The binder covered a helical surface of a bacterial HEPN domain-containing protein. This surface was rich in glutamate and aspartate, with glutamines and a few hydrophobic side chains among the acids. The binder was a nanobody that met it with all three of its variable loops, CDR1, CDR2 and CDR3.

Target sequence: MNARYEAWMDKAEDDLQFAEIGLREGFHAQVCFLSQQSIEKSLKGALVFLGKAYPKTHSLRELSSLFSELNLRKWKEMLSVIDGYYIPLRYPDAAPGMKASGPPNKQEAKEALSTAQEIFEAVTEYISKKK

Starting nanobody: QVQLVESGGGLVQPGGSLRLSCVASGFTLSTYAMNWFRQAPGKEREFVAGVRTFSGRTYYADSVKGRFTVSRDDAKNTVYLQMNSLKPEDTGVYYCKRRDSGRDDDLWGQGTQVTVSS

In silico complex, binder last:
Amino acid sequence: MNARYEAWMDKAEDDLQFAEIGLREGFHAQVCFLSQQSIEKSLKGALVFLGKAYPKTHSLRELSSLFSELNLRKWKEMLSVIDGYYIPLRYPDAAPGMKASGPPNKQEAKEALSTAQEIFEAVTEYISKKK
Amino acid sequence: QVQLVESGGGLVQPGGSLRLSCVASGFTLSTYAMNWFRQAPGKEREFVAGVRTFSGRTYYADSVKGRFTVSRDDAKNTVYLQMNSLKPEDTGVYYCKRRDSGRDDDLWGQGTQVTVSS
């Protein structure tokens, strides 16, 4: 078996734990990035659980579109916001899609982290019900 | 009502053992990472041990590594802290904590007193 959903979910949980520390310490941009990473890994973990290949993407919109039973609509707007927090370092001119207002503030980091935790819980519950 | 309730504390001699329990109500414990903290008189709360959601991976503060074991019983919605080779320095109030989102306050139990003395 070359795919284990538990490893993806454990890594998503790493990102949440580190993001919680980062929020307390005021590293708001890093919290937003880790929140994006946690959601990405949670959704990839869910795909692996369903026996599907996980796509090579960082796009939360693309990943969320692959689910029929796991309803992600309540987070639609936050997913669009959080999708913008992933910025590859090797593309320094990737300014389109970045926030024009600069780095996120504390409230934006809290909202991103809360969304990531809620999605992690929803994926966890979805997996639990299907077992 | 979402709550955590610790039990199993008490007075014990150095070298003794105790097993703490933390029972969760109003939520499924297995969907969260669960941590134990402790607070000695006049000191800040400090991390003791934790257990992860899916892997069941455990992790410990250096001061308790090798002596304490955290475990989880999902059927009983309970997390445990087995404390062996207790030292006077382990004295304090032990709290169970659920990891929570950044927008909500952390969920803590009320604590259980552990006293290690001759």

All structures and all effects on binding described here were computed, and none was measured. Residues were numbered sequentially along each chain, not by an antibody scheme. Each round edited the best design so far, called the parent, and was compared with it.

## Round 1: position 102

Gly102 to Leu added a branched side chain to CDR3, where the glycine had only grazed the target's Leu23, Lys110, Leu113 and Ser114. Predicted affinity was lower, and the edit was dropped. The variant could not be placed on the target with confidence. Leucine might have been expected to suit the two target leucines, but the loop probably had too little room for it.

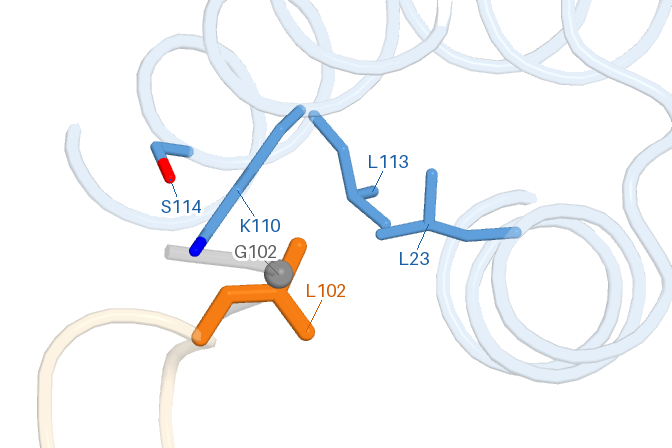
Gly102 to Leu beside the target's Leu23, Lys110, Leu113 and Ser114, with the old residue in gray, the new one in orange and target residues in blue. In every panel, a dashed line is a polar contact in that particular model; the text follows the consensus of the predictions, so the two can differ.

## Round 2: positions 59, 103 and 106

Three edits came together: Tyr59 to Lys in CDR2, and Arg103 to Tyr and Asp106 to Ile in CDR3. Tyr59 had brushed the target's Gln17, Arg103 had packed against its Ser114, and Asp106 had made no lasting contact. Predicted affinity was about the same, so the parent stayed.

Tyr103 lay against the target's Glu111 and Ser114, while Lys59 and Ile106 had no consistent partners. The target's Glu20 lost its salt bridge to the binder's Arg99 but gained a backbone hydrogen bond from Asp100. Gains and losses may have cancelled, though the edits could not be judged separately.

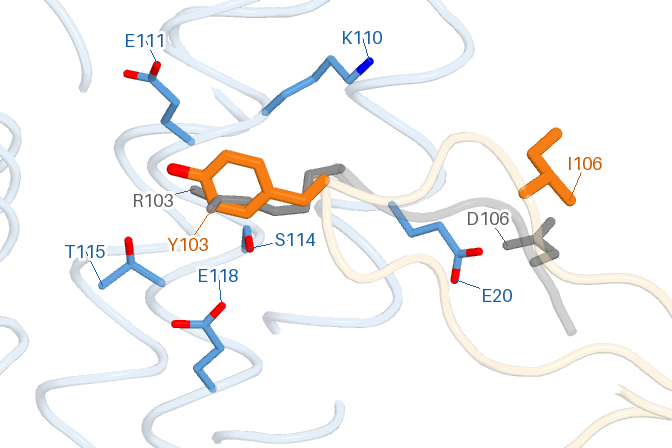
Arg103 to Tyr and Asp106 to Ile, shown with the target's Glu20, Lys110, Glu111, Ser114, Thr115 and Glu118.

## Round 3: position 99

Arg99 to Tyr replaced a CDR3 residue that had packed against the target's Leu16 and Glu20 and formed a salt bridge with the latter. The variant had lower predicted affinity and was set aside. No reliable pose emerged. A rigid, neutral ring was probably a poor substitute for a flexible, positive side chain among so many acids.

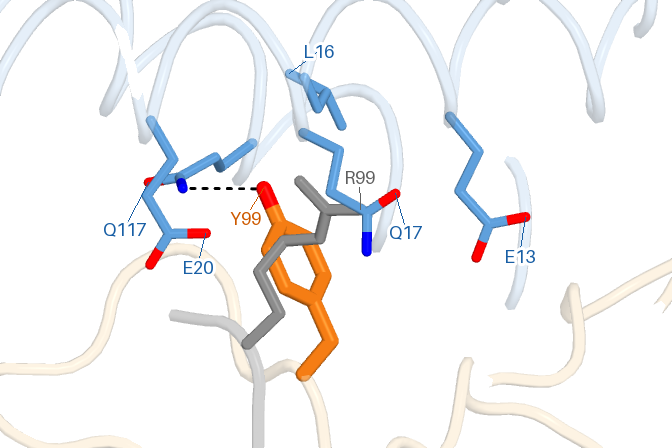
Arg99 to Tyr near the target's Glu13, Leu16, Gln17, Glu20 and Gln117.

## Round 4: position 102

Gly102 to Tyr put an aromatic ring where the CDR3 glycine had lightly touched the target's Leu23, Lys110, Leu113 and Ser114. Predicted affinity fell, and the glycine was retained. The binding pose was uncertain, as it had been with leucine. Two quite different large side chains had now fared alike, suggesting that bulk was the difficulty.

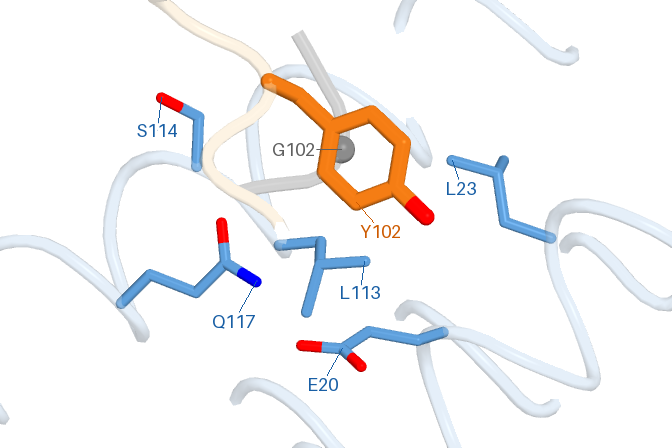
Gly102 to Tyr with the target's Glu20, Leu23, Leu113, Ser114 and Gln117.

## Round 5: positions 54, 99 and 102

This round combined Phe54 to Leu, Arg99 to Phe and Gly102 to Leu. In CDR2, Phe54 had rested on a largely hydrophobic target patch of Tyr5, Met9, Phe120 and Thr124. Arg99 had contacted the target's Leu16 and paired with Glu20, and Gly102 had skimmed the surface around Leu113.

Predicted affinity was far lower, and none of the edits was kept. There was no dependable pose to inspect. Leu102 had already been unfavorable alone, and Phe99 removed the same charge as Tyr99, so both plausibly contributed. The effect of Leu54 remained unknown.

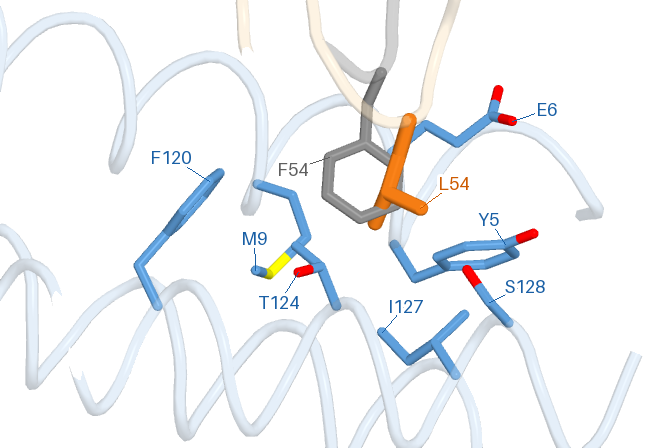
Phe54 to Leu among the target's Tyr5, Glu6, Met9, Phe120 and Thr124.

## Round 6: position 103

Arg103 to Asp reversed the charge of a CDR3 residue that had leaned on the target's Ser114. The result was lower predicted affinity, leaving the parent in place. The variant's position on the target was unresolved. Repulsion from nearby target acids such as Glu111 and Glu118 was a plausible cause.

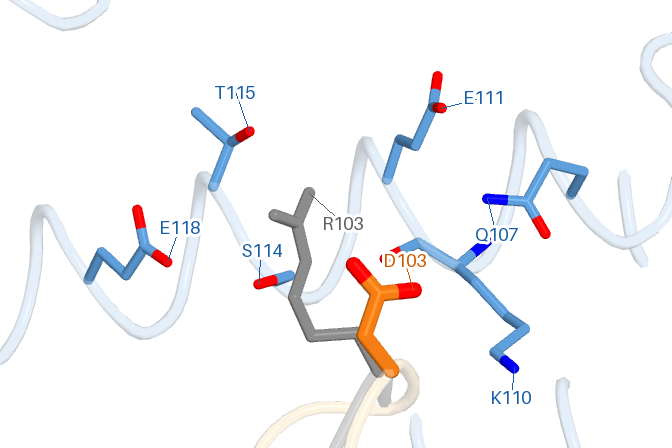
Arg103 to Asp, laid onto the parent's pose, near the target's Lys110, Glu111, Ser114 and Glu118.

## Round 7: position 103

Arg103 to Tyr was tried alone, again replacing the arginine that packed against the target's Ser114. Predicted affinity came out lower, and the edit was discarded. No pose was assigned with confidence. Losing a positive charge may have mattered, yet the same tyrosine had been tolerated in round 2. Its effect apparently depended on the accompanying edits, one of which added a lysine while the other removed an aspartate.

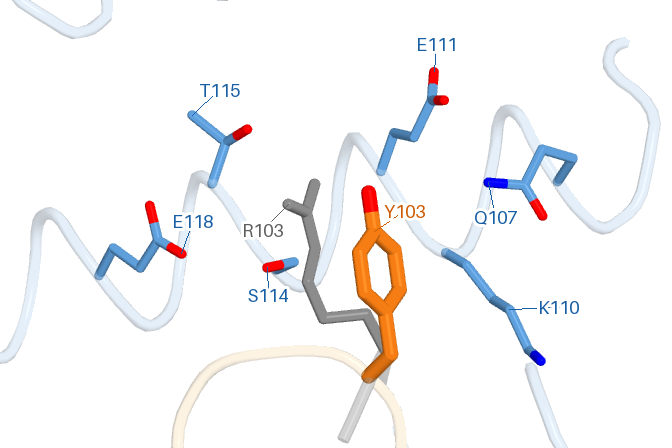
Arg103 to Tyr beside the target's Lys110, Glu111, Ser114 and Glu118.

## Round 8: position 99

Arg99 to Lys exchanged one basic side chain for another at the CDR3 site that touched the target's Leu16 and bridged to Glu20. Predicted affinity was essentially unchanged, and the parent kept its arginine. Lysine preserved the salt bridge but not the packing. Set beside the tyrosine result, this suggested that charge counted for more here than exact shape.

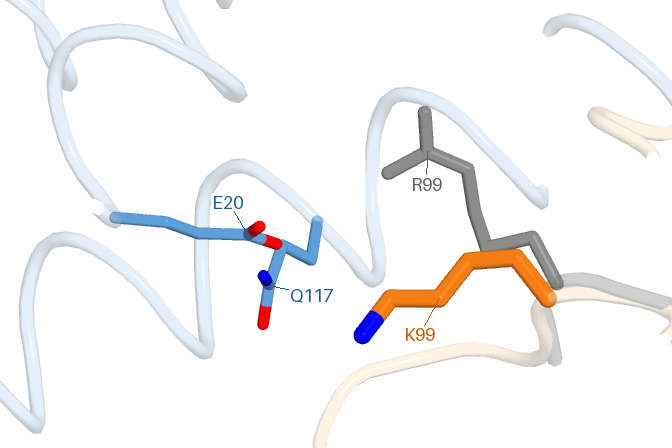
Arg99 to Lys with the target's Glu20 and Gln117, the old binder laid onto the new pose.

## Round 9: position 97

Lys97 to Leu removed a positive charge at the base of CDR3 that had sat close to the like-charged Arg24 of the target. The edit gave lower predicted affinity and was not adopted. The modelled pose was unreliable, and the parent's contacts did not explain the loss. Perhaps the lysine's attraction to the acidic surroundings, including the target's Glu20, outweighed one local repulsion.

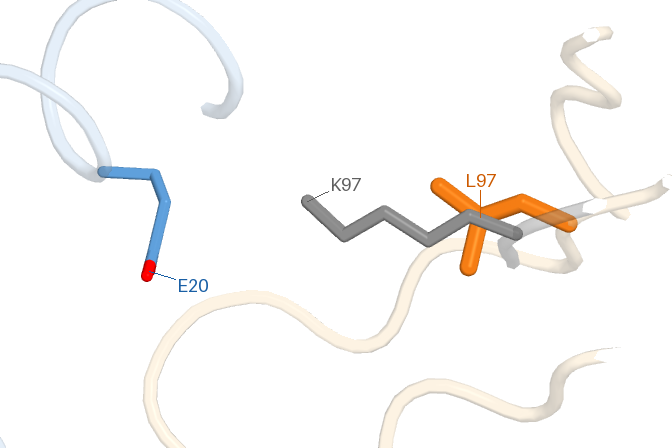
Lys97 to Leu near the target's Glu20.

## Round 10: position 32

Tyr32 to His altered a CDR1 residue that had both packed against and hydrogen-bonded to the target's Glu121. Predicted affinity held about level, so the parent stood. Histidine kept the packing without the hydrogen bond, which implied that the tyrosine hydroxyl contributed little.

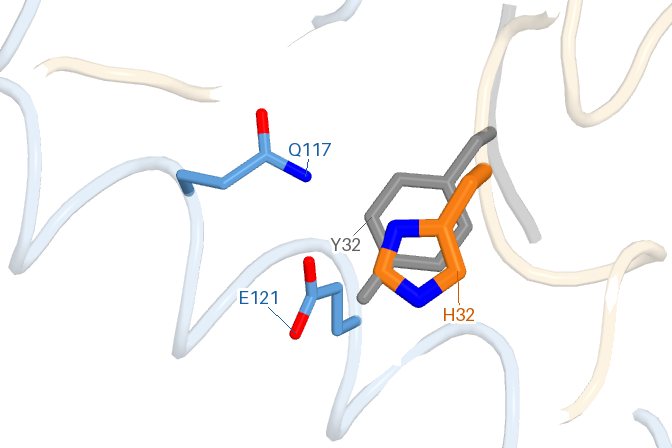
Tyr32 to His beside the target's Gln117 and Glu121.

## Round 11: position 54

Phe54 to Val shrank the CDR2 side chain that lay on the target's Tyr5, Met9, Phe120 and Thr124. Predicted affinity was higher, and this variant became the parent.

Valine kept contact with Tyr5, Met9 and Thr124, gave up Phe120 and reached Glu6. New packing appeared between the binder's Ser55 and the target's Glu6, and likewise between Arg52 and Asp10 and between Ser101 and Leu113. Meanwhile the binder's Arg52 lost its salt bridge to Asp10 and its packing on Glu13, and Arg57 lost its bridge to Asp14. A compact hydrophobic residue may have let the loop settle more comfortably, even at the cost of two ion pairs.

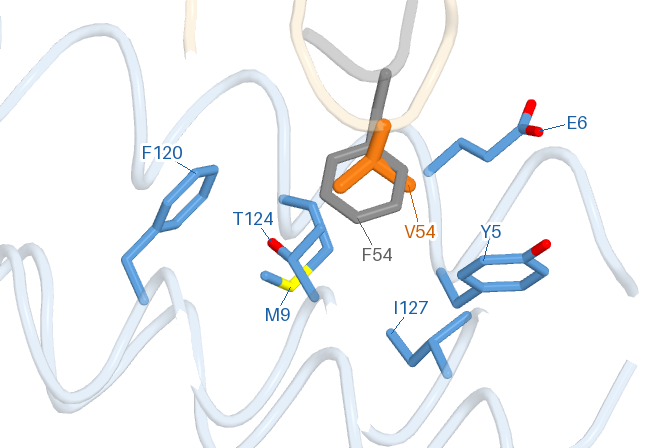
Phe54 to Val among the target's Tyr5, Glu6, Met9, Phe120 and Thr124.

## Round 12: position 103

Arg103 to Pro replaced a CDR3 arginine that, in the new parent, formed a salt bridge with the target's Glu121. Predicted affinity was much lower, and the edit was abandoned. The variant found no convincing placement. Proline removed the charge and restricted the backbone, so it may have both broken the ion pair and distorted the loop.

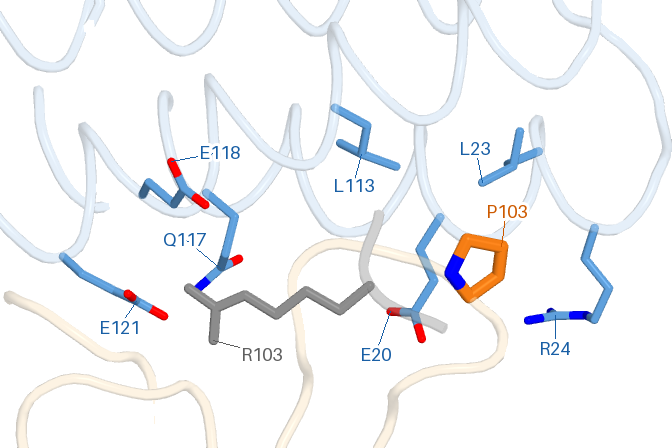
Arg103 to Pro, laid onto the parent's pose, with the target's Glu20, Gln117, Glu118 and Glu121.

## Round 13: position 32

Tyr32 to Phe took the hydroxyl off a CDR1 ring that, in this parent, only packed against the target's Glu121. Predicted affinity rose, and the edit was carried forward. Phenylalanine maintained that packing, and the binder's Ser101 gained a hydrogen bond to the target's Gln117. Together with the histidine result, this suggested that the site used a ring for packing and had little need of a polar group.

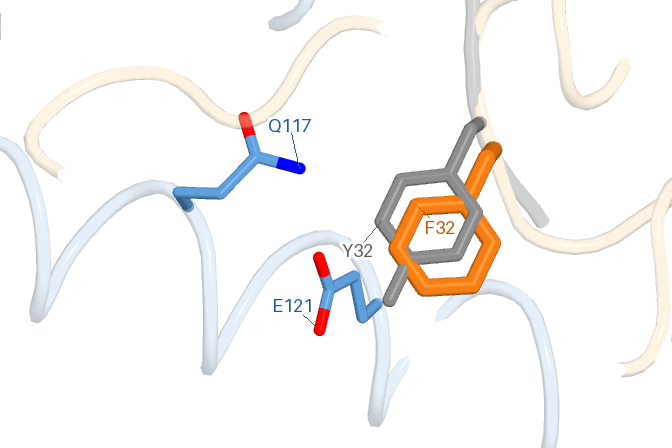
Tyr32 to Phe beside the target's Gln117 and Glu121.

## Round 14: positions 31, 102 and 105

Thr31 to Leu in CDR1 was combined with Gly102 to Ala and Asp105 to Tyr in CDR3. Thr31 had packed against the target's Thr124 and Glu125, Gly102 had just reached its Lys110, Leu113 and Ser114, and Asp105 had lacked a stable partner. The trio gave higher predicted affinity, and all three edits entered the parent.

The pose shifted. Leu31 lay on the target's Glu125, and Tyr105 grazed Ser114 and Gln117. Ala102 packed against Ser114 and Glu118 and made a backbone hydrogen bond to Gln117. Elsewhere, the binder's Ala33 gained packing and a backbone hydrogen bond with the target's Glu13, and Asn35 bonded to Gln17. The binder's Asp100 moved away from the like-charged Glu121, while Ser101 lost its contacts with Glu20 and Leu113.

Alanine may have fitted where larger residues had not, and removing an aspartate may have suited the acidic surface. No single edit could be credited.

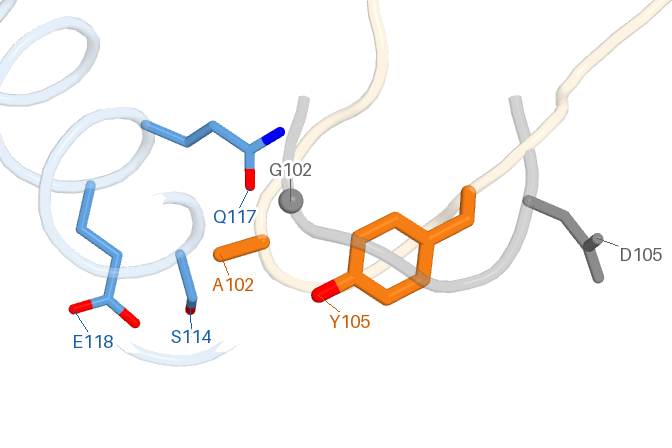
Gly102 to Ala and Asp105 to Tyr with the target's Ser114, Gln117 and Glu118, the old binder laid onto the new pose.

## Round 15: position 52

Arg52 to Trp changed a CDR2 residue that had packed against the target's Asp10 and formed a salt bridge with Asp14. Predicted affinity dropped sharply, and the arginine stayed.

Tryptophan packed against Asp10, Glu13 and Gln17 and hydrogen-bonded to Asp14. However, the binder's Ser55 lost contact with the target's Glu6, and Tyr59 lost a hydrogen bond to Gln17. Broader packing apparently could not replace a positive charge in this cluster of acids, and the large ring may have displaced its neighbors.

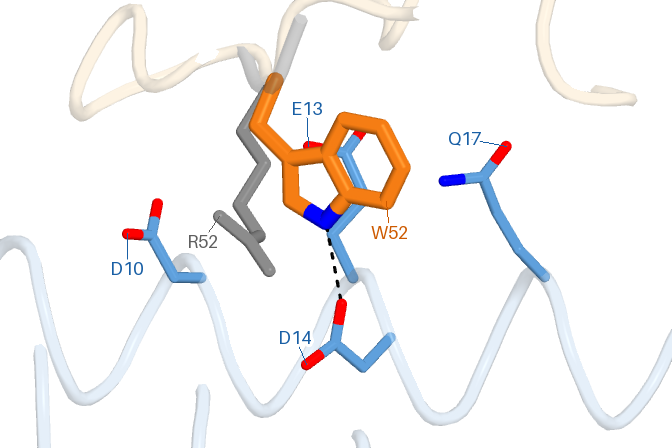
Arg52 to Trp among the target's Asp10, Glu13, Asp14 and Gln17.

## The resulting design

The best design came from round 14 and carried Thr31 to Leu, Tyr32 to Phe, Phe54 to Val, Gly102 to Ala and Asp105 to Tyr. Its predicted affinity was far higher than that of the starting nanobody, and its interface was modelled with confidence.

Final nanobody: QVQLVESGGGLVQPGGSLRLSCVASGFTLSLFAMNWFRQAPGKEREFVAGVRTVSGRTYYADSVKGRFTVSRDDAKNTVYLQMNSLKPEDTGVYYCKRRDSARDYDLWGQGTQVTVSS

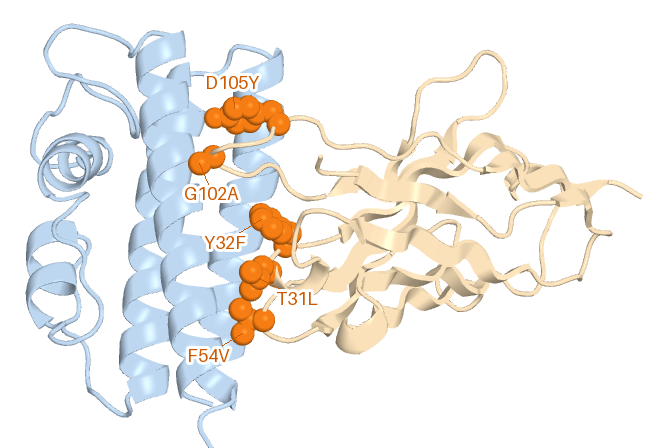
The whole final complex, with the target in pale blue, the binder in pale orange and the side chains that differ from the start as orange spheres.

## What this target wanted

The predictions favored positive side chains facing the target's acids. In the final model, the binder's Arg52 paired with Asp14, Arg57 with Asp10, Lys97 with Glu20, and Arg99 with Glu13 and Glu121. Lysine had also served at position 99. Hydrogen bonds supported these pairs, running from the binder's Ala33 and Thr53 to Glu13, from Ser55 to Asp10, from Asn35 and Tyr59 to Gln17, and from the CDR3 backbone to Glu20 and Gln117.

For packing, the predictions favored compact valine at binder position 54, against the target's Tyr5, Glu6 and Met9, and phenylalanine at 32, against Glu121. Position 102 suited a small residue, although alanine there was tested only together with Leu31 and Tyr105.

The edits to avoid, on these predictions, were bulky side chains at 102, aromatic rings in place of Arg52 or Arg99, leucine in place of Lys97, and aspartate, proline or a lone tyrosine edit at 103.